Student: The target is a carrier domain-containing protein from Actinomycetes, possibly just one domain of it. Its sequence is: MTTTRTDQDTLAMVIEAMRDMGIDGVDITPDTHLREDLDVDSAELVELVTDVAGQAPDGKALKHVRTVAELVTFLDGGAPDQPSEPIKESA

The starting binder is a nanobody, numbered sequentially along its chain: EVQLVESGGGLVQAGGSLRLSCAASGSSSRFIRSRWYRQAPGKQRELVASITSRGRTDYVDSVKGRFTISRDNAENTLYLQMNSLKPEDTAVYYCWDRYYNGGIESYWGQGTQVTVSS

Modelled complex:
Amino acid sequence: MTTTRTDQDTLAMVIEAMRDMGIDGVDITPDTHLREDLDVDSAELVELVTDVAGQAPDGKALKHVRTVAELVTFLDGGAPDQPSEPIKESA
Amino acid sequence: EVQLVESGGGLVQAGGSLRLSCAASGSSSRFIRSRWYRQAPGKQRELVASITSRGRTDYVDSVKGRFTISRDNAENTLYLQMNSLKPEDTAVYYCWDRYYNGGIESYWGQGTQVTVSS
Repeated sequence: MTTTRTDQDTLAMVIEAMRDMGIDGVDITPDTHLREDLDVDSAELVELVTDVAGQAPDGKALKHVRTVAELVTFLDGGAPDQPSEPIKESA
Repeated sequence: EVQLVESGGGLVQAGGSLRLSCAASGSSSRFIRSRWYRQAPGKQRELVASITSRGRTDYVDSVKGRFTISRDNAENTLYLQMNSLKPEDTAVYYCWDRYYNGGIESYWGQGTQVTVSS
């Protein structure tokens, strides 16, 4: 099934969630590093994903997420699998 | 496990002030954020104010300028200073804390009654 959410929509959600937590600064861009530039730790990263995705991820799954762009990619989760009918979207 | 205990509620005349406290005890998990909610009779529980580990605060419009949320992170105690109270603020007030200890854990207090007489 195809899931569609534009990366711009997800990026906007991530930036808003960051500001709501107090993770703010001058300009947050896709190239911004979560730990080095914003001092985001594992607890905050898990909370960000929980806020945007609606469910808490395993914190281990986020160890390779270093930039805002990588967080957006993780949240999009958008592995198109085999092209097919929508899977239970209506439910 | 974290246990939350609210205090400071009571009866007050309109225009008065109250300070609510919510003391957290138990594990020393990584604090993420706290919130105050309230529930008036016959209504749904609503968010009142929020504070994050970074100190970011947010308020529902009806309490902005009158209520102040704060937290003493060393004592794990959340506060709500409520000034210029109105009868519409009458509700049971609940604290809510969120922590991280390898996963997200959320906890509710038991609630404290605030009654504002006209």

What is the site like?

Tutor: It is strongly acidic. The target's helices contribute D20, E44, E47 and D51, alongside nonpolar M21, A43 and V46, while its loops supply G22, I23, D39 and D41. All the structures and binding outcomes here are computed rather than measured. Each variant is compared with the template, meaning the best design so far.

Student: What happens with R98N and I104Y in the binder's CDR3?

Tutor: The variant ranks far worse. In the template, R98 forms a salt bridge with the target's E47, and I104 rests against its V46 and E47. Asparagine drops the charge and tyrosine adds bulk, but no reliable pose emerges to tell their effects apart.

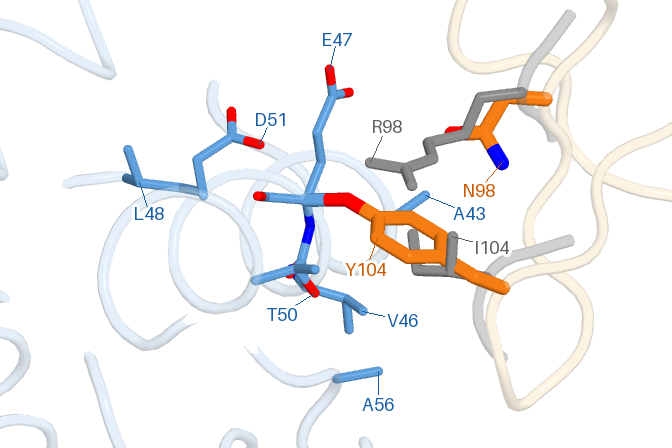
R98N and I104Y near the target's V46, E47 and D51, with old side chains gray, new ones orange and target residues blue. The close-ups each come from a single predicted structure, whose polar contacts are dashed; a bond that most other predictions lack is treated as absent in the text.

Student: And R56Y, in CDR2?

Tutor: It is expected to reduce affinity. R56 lies against the target's G22. Tyrosine keeps that contact and adds D20, but the binder's R54 loses touch with G22. Giving up a positive charge beside an acidic surface may cost more than the ring gains.

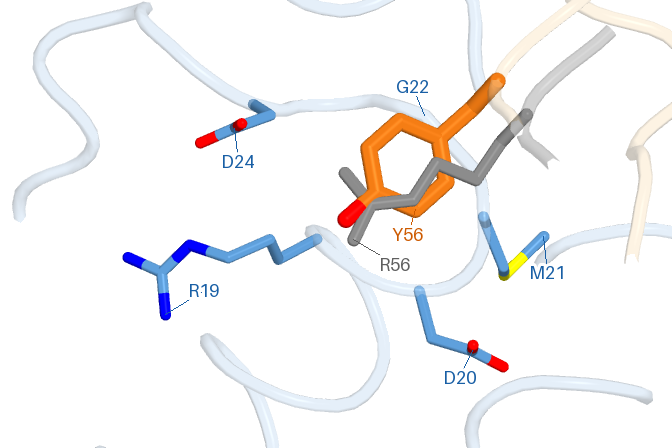
R56Y beside the target's R19, D20 and G22.

Student: How does I32Y with R54Q fare?

Tutor: Far worse in the ranking. I32, in CDR1, leans on the target's E47. R54, in CDR2, touches the target's G22 and I23, hydrogen bonds to the backbone of L38 and D39, and pairs with E44. The variant's placement is uncertain, and either the bulky ring or the lost charge could be responsible.

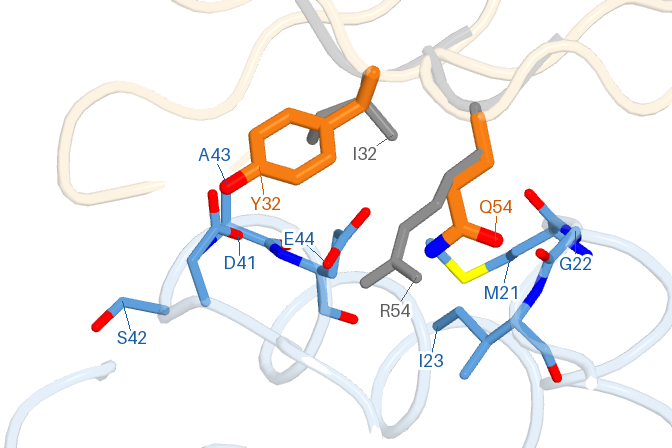
I32Y and R54Q overlaid on the template's pose, near the target's G22, I23, A43 and E44.

Student: What about T52A, in CDR2?

Tutor: This variant is predicted to bind better and becomes the template. T52 touches the target's M21 and hydrogen bonds to its backbone; alanine keeps only the touch. Elsewhere, the binder's R33 gains a hydrogen bond to the backbone of D20, while R98 settles against E47 and gains a salt bridge with D51. The smaller side chain may allow a shift that suits those arginines.

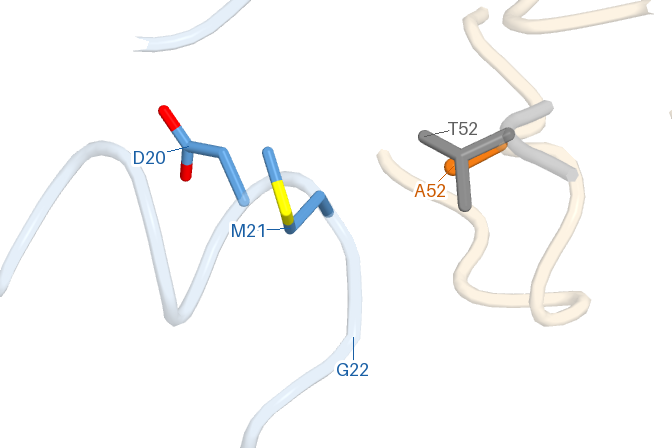
T52A beside the target's D20, M21 and G22.

Student: With A52 in place, what does I32N do?

Tutor: It is expected to reduce affinity sharply. In this template, I32 sits against the target's A43 and E47, and with asparagine no convincing complex forms. A polar amide is probably a poor partner for alanine's methyl group and the carbon stem of glutamate.

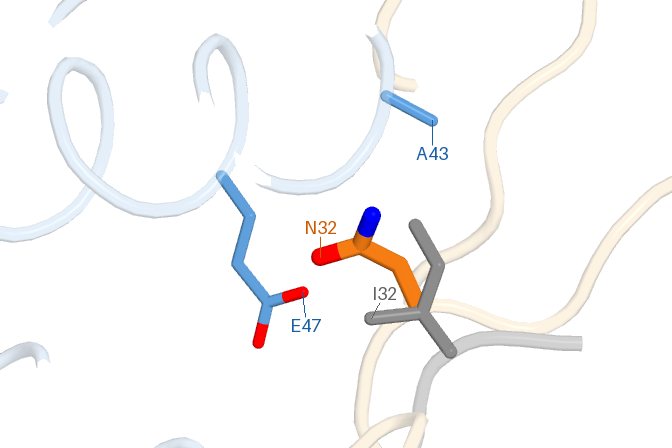
I32N facing the target's A43 and E47.

Student: And Y100L, in CDR3?

Tutor: That ranks much worse. Y100 covers the target's S42, A43 and V46, whereas the leucine variant has no dependable pose. Leucine is hydrophobic too, so the patch may need the breadth of the ring, or possibly its hydroxyl.

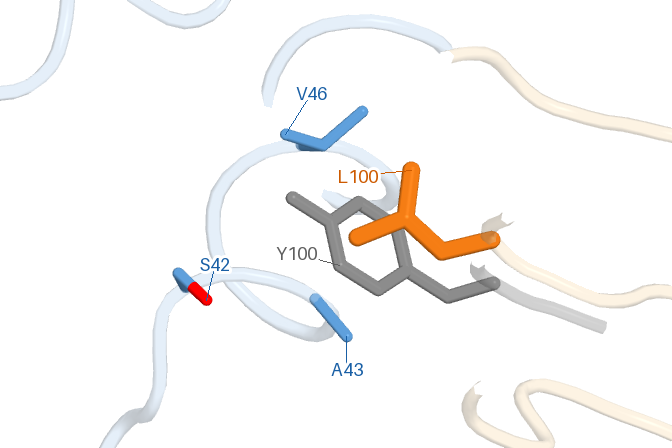
Y100L near the target's S42, A43 and V46.

Student: What comes of I32Y with R98L?

Tutor: Predicted binding is far worse. The pair alters the binder's fit against A43 and E47 and removes the charge that bridges to E47 and D51. The model cannot place this variant with confidence, and neither replacement can be singled out.

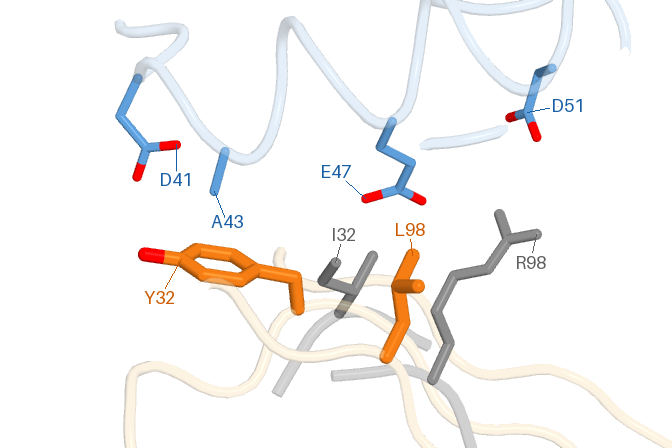
I32Y and R98L near the target's A43, E47 and D51.

Student: How about R98K?

Tutor: It ranks far worse, with no well-defined pose. Lysine keeps the positive charge, so charge alone seems insufficient. Arginine's longer reach and broad guanidinium group probably let it engage the target's E47 and D51 together.

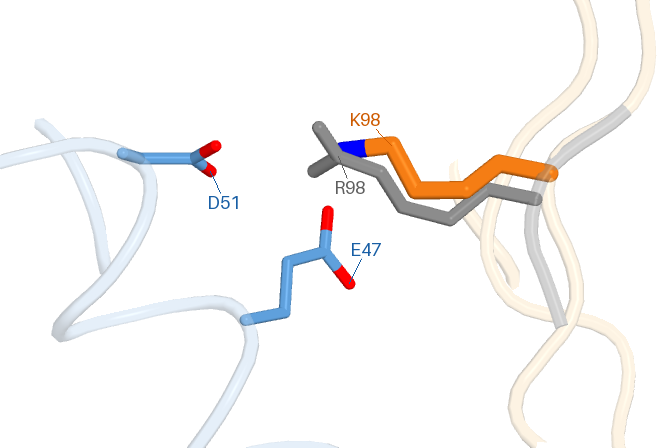
R98K facing the target's E47 and D51.

Student: What about R33H with Y100V?

Tutor: A large reduction in affinity is expected. R33, in CDR1, links the target's D20 backbone and E47, while Y100 spreads over the patch around V46. Histidine is shorter and mostly neutral, and valine is much smaller than tyrosine. Either could explain why the pose becomes unreliable.

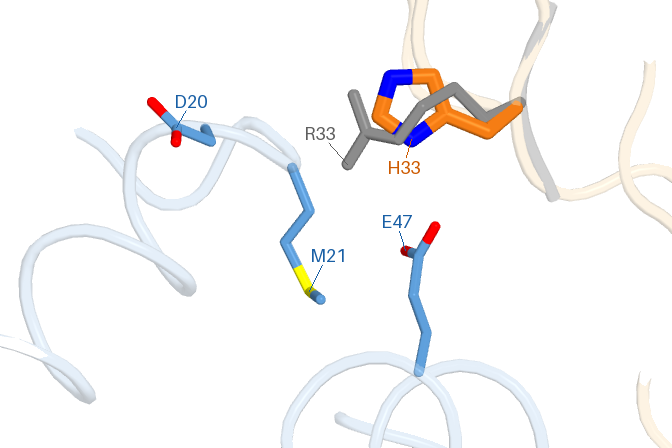
R33H overlaid on the template's pose, near the target's D20, M21 and E47.

Student: And D58G with I104V?

Tutor: The variant is predicted to bind much worse and has no trustworthy placement. D58, in CDR2, lies near the target's D20, so glycine removes a likely repulsion, but it may also loosen the backbone. Valine trims the side chain that meets V46 and E47. Their separate effects remain unknown.

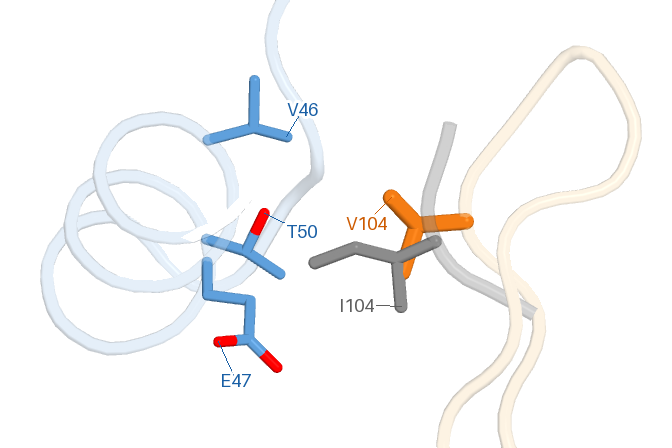
I104V near the target's V46, E47 and T50.

Student: What does R54Q do alone?

Tutor: It ranks far worse, again without a settled pose. Glutamine can donate hydrogen bonds, but it lacks the charge to pair with the target's E44 and may be too short to reach the backbone of L38 and D39. This replacement is damaging even without I32Y.

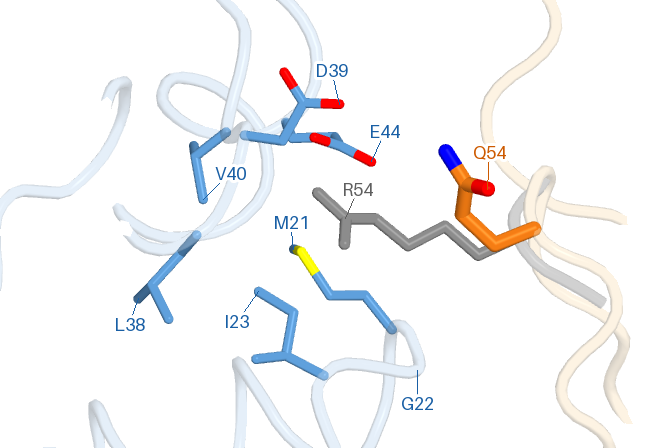
R54Q overlaid on the template's pose, near the target's G22, I23, L38, D39 and E44.

Student: And R33Q?

Tutor: Affinity is expected to drop steeply. R33 hydrogen bonds to the target's D20 backbone and forms a salt bridge with E47. The glutamine variant's position is unresolved, which suggests that a shorter, neutral side chain cannot do this job.

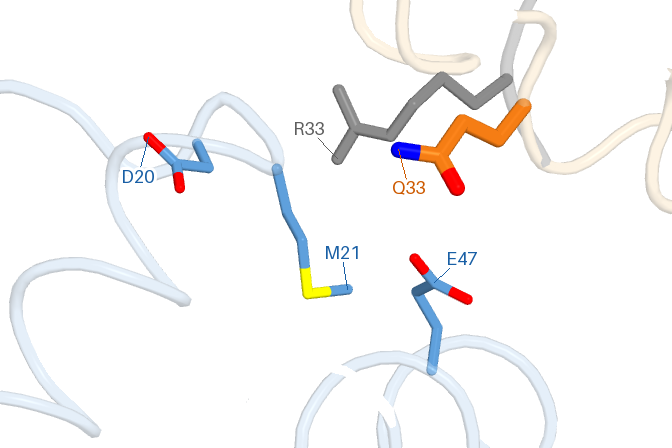
R33Q near the target's D20, M21 and E47.

Student: How do I32L and A52T fare together?

Tutor: They are expected to enhance affinity greatly, and this variant becomes the template. Leucine keeps isoleucine's contacts with the target's A43 and E47 and adds E44. Threonine restores the hydrogen bond to the M21 backbone. The binder's R54 now touches M21 too, and its D58 no longer sits near D20, although R33 loses its bond to D20 and Y100 leaves S42.

Student: Can those replacements be separated?

Tutor: Partly. A52T restores the original residue, so this variant differs from the start only by I32L, and it ranks far better than the start as well. Leucine branches farther from the backbone than isoleucine, which may fit the target's helix more closely. Whether alanine or threonine is the better companion for L32 is untested.

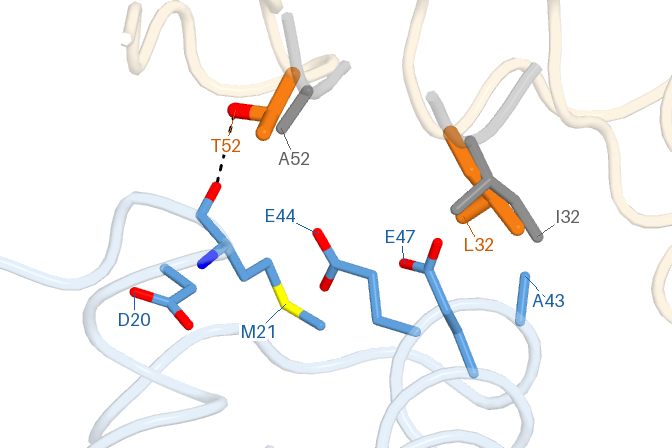
I32L and A52T near the target's M21, A43, E44 and E47.

Student: With L32 and T52 carried forward, what about R30Y and I104P?

Tutor: The variant ranks much worse. R30, in CDR1, pairs with the target's D41 and E44 and touches A43, while I104 meets V46 and E47. Tyrosine cannot form those salt bridges, and proline may distort CDR3. With no credible pose, the cause stays open.

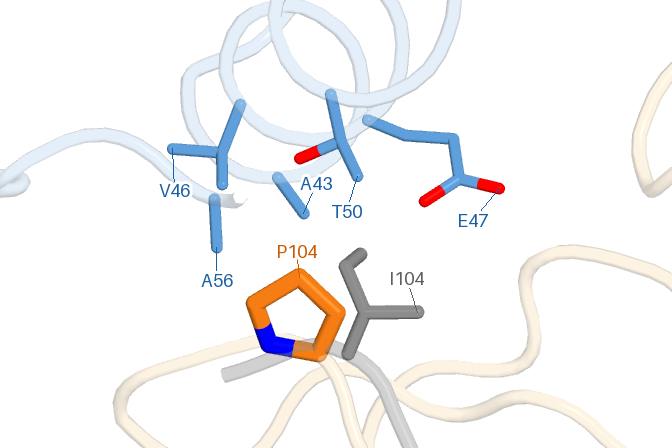
I104P near the target's A43, V46 and E47.

Student: And S53R with S106R?

Tutor: Binding is predicted to be worse. S53, in CDR2, only grazes the target's E44, whereas arginine lies against it and forms salt bridges with D41 and E44. Position 106, in CDR3, makes no lasting target contact with either residue. The binder's R33 gains a salt bridge with D20, but R30 loses its bridge with E44, R54 leaves M21, and D58 is near D20 again. R53 may be competing with R30 for the same acids, though an effect of R106 cannot be excluded.

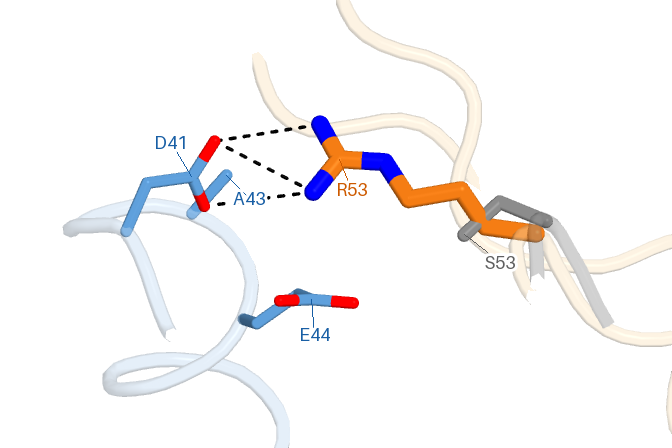
S53R near the target's D41, A43 and E44.

Student: What does R54A do?

Tutor: It ranks far worse, and the complex is no longer confidently predicted. A methyl group cannot cover the target's M21, G22 and I23, hydrogen bond to the L38 and D39 backbone, or pair with E44. Together with R54Q, this suggests a need for arginine's length and charge.

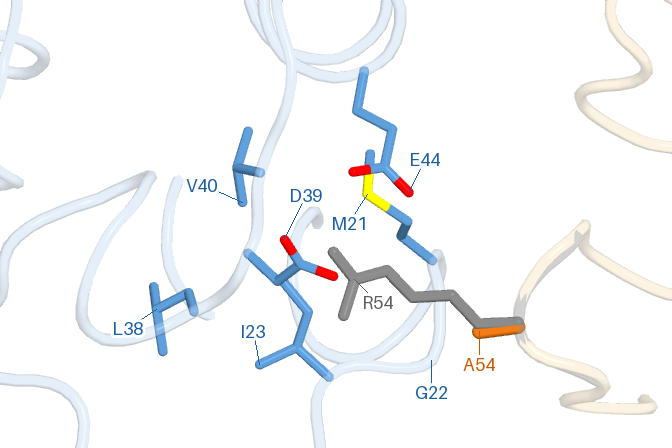
R54A overlaid on the template's pose, near the target's M21, I23, L38, D39 and E44.

Student: Which design is best overall?

Tutor: The starting nanobody with I32L alone. It is predicted to bind far better than the start, with a confidently modelled interface. Its sequence is: EVQLVESGGGLVQAGGSLRLSCAASGSSSRFLRSRWYRQAPGKQRELVASITSRGRTDYVDSVKGRFTISRDNAENTLYLQMNSLKPEDTAVYYCWDRYYNGGIESYWGQGTQVTVSS

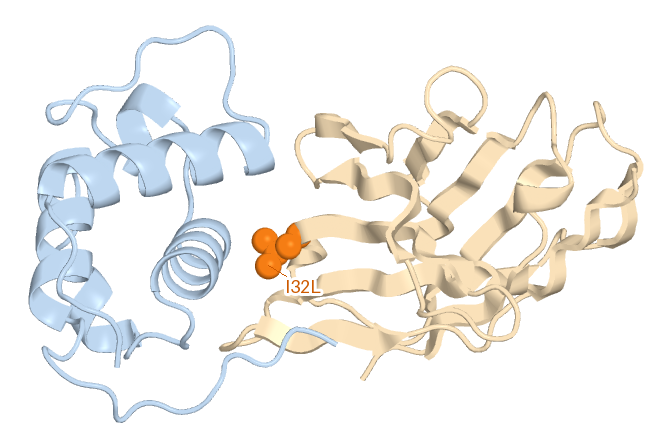
The whole final complex, with the target pale blue, the binder pale orange and L32, the side chain that differs from the start, as orange spheres.

Student: So what does this target want from a binder?

Tutor: The predictions favor well-placed arginines around a snug nonpolar contact. The binder's R33 meets the target's E47, R98 meets E47 and D51, and R54 joins E44 to the nearby backbone. Single replacements support all three and, less strongly, R56 beside G22. R30 pairs with D41 and E44, but is never changed alone.

For packing, they favor leucine at binder position 32, against the target's A43, E44 and E47, and tyrosine at 100, over A43 and V46. I104 lies on V46 and E47, though it too is only changed in pairs. A small residue at 52 suits the contact with M21.

They argue against shortening or neutralizing the key arginines, even with lysine at 98, and against asparagine at 32 or leucine at 100. Extra positive charge is no sure gain either, especially where the target's acids already have partners.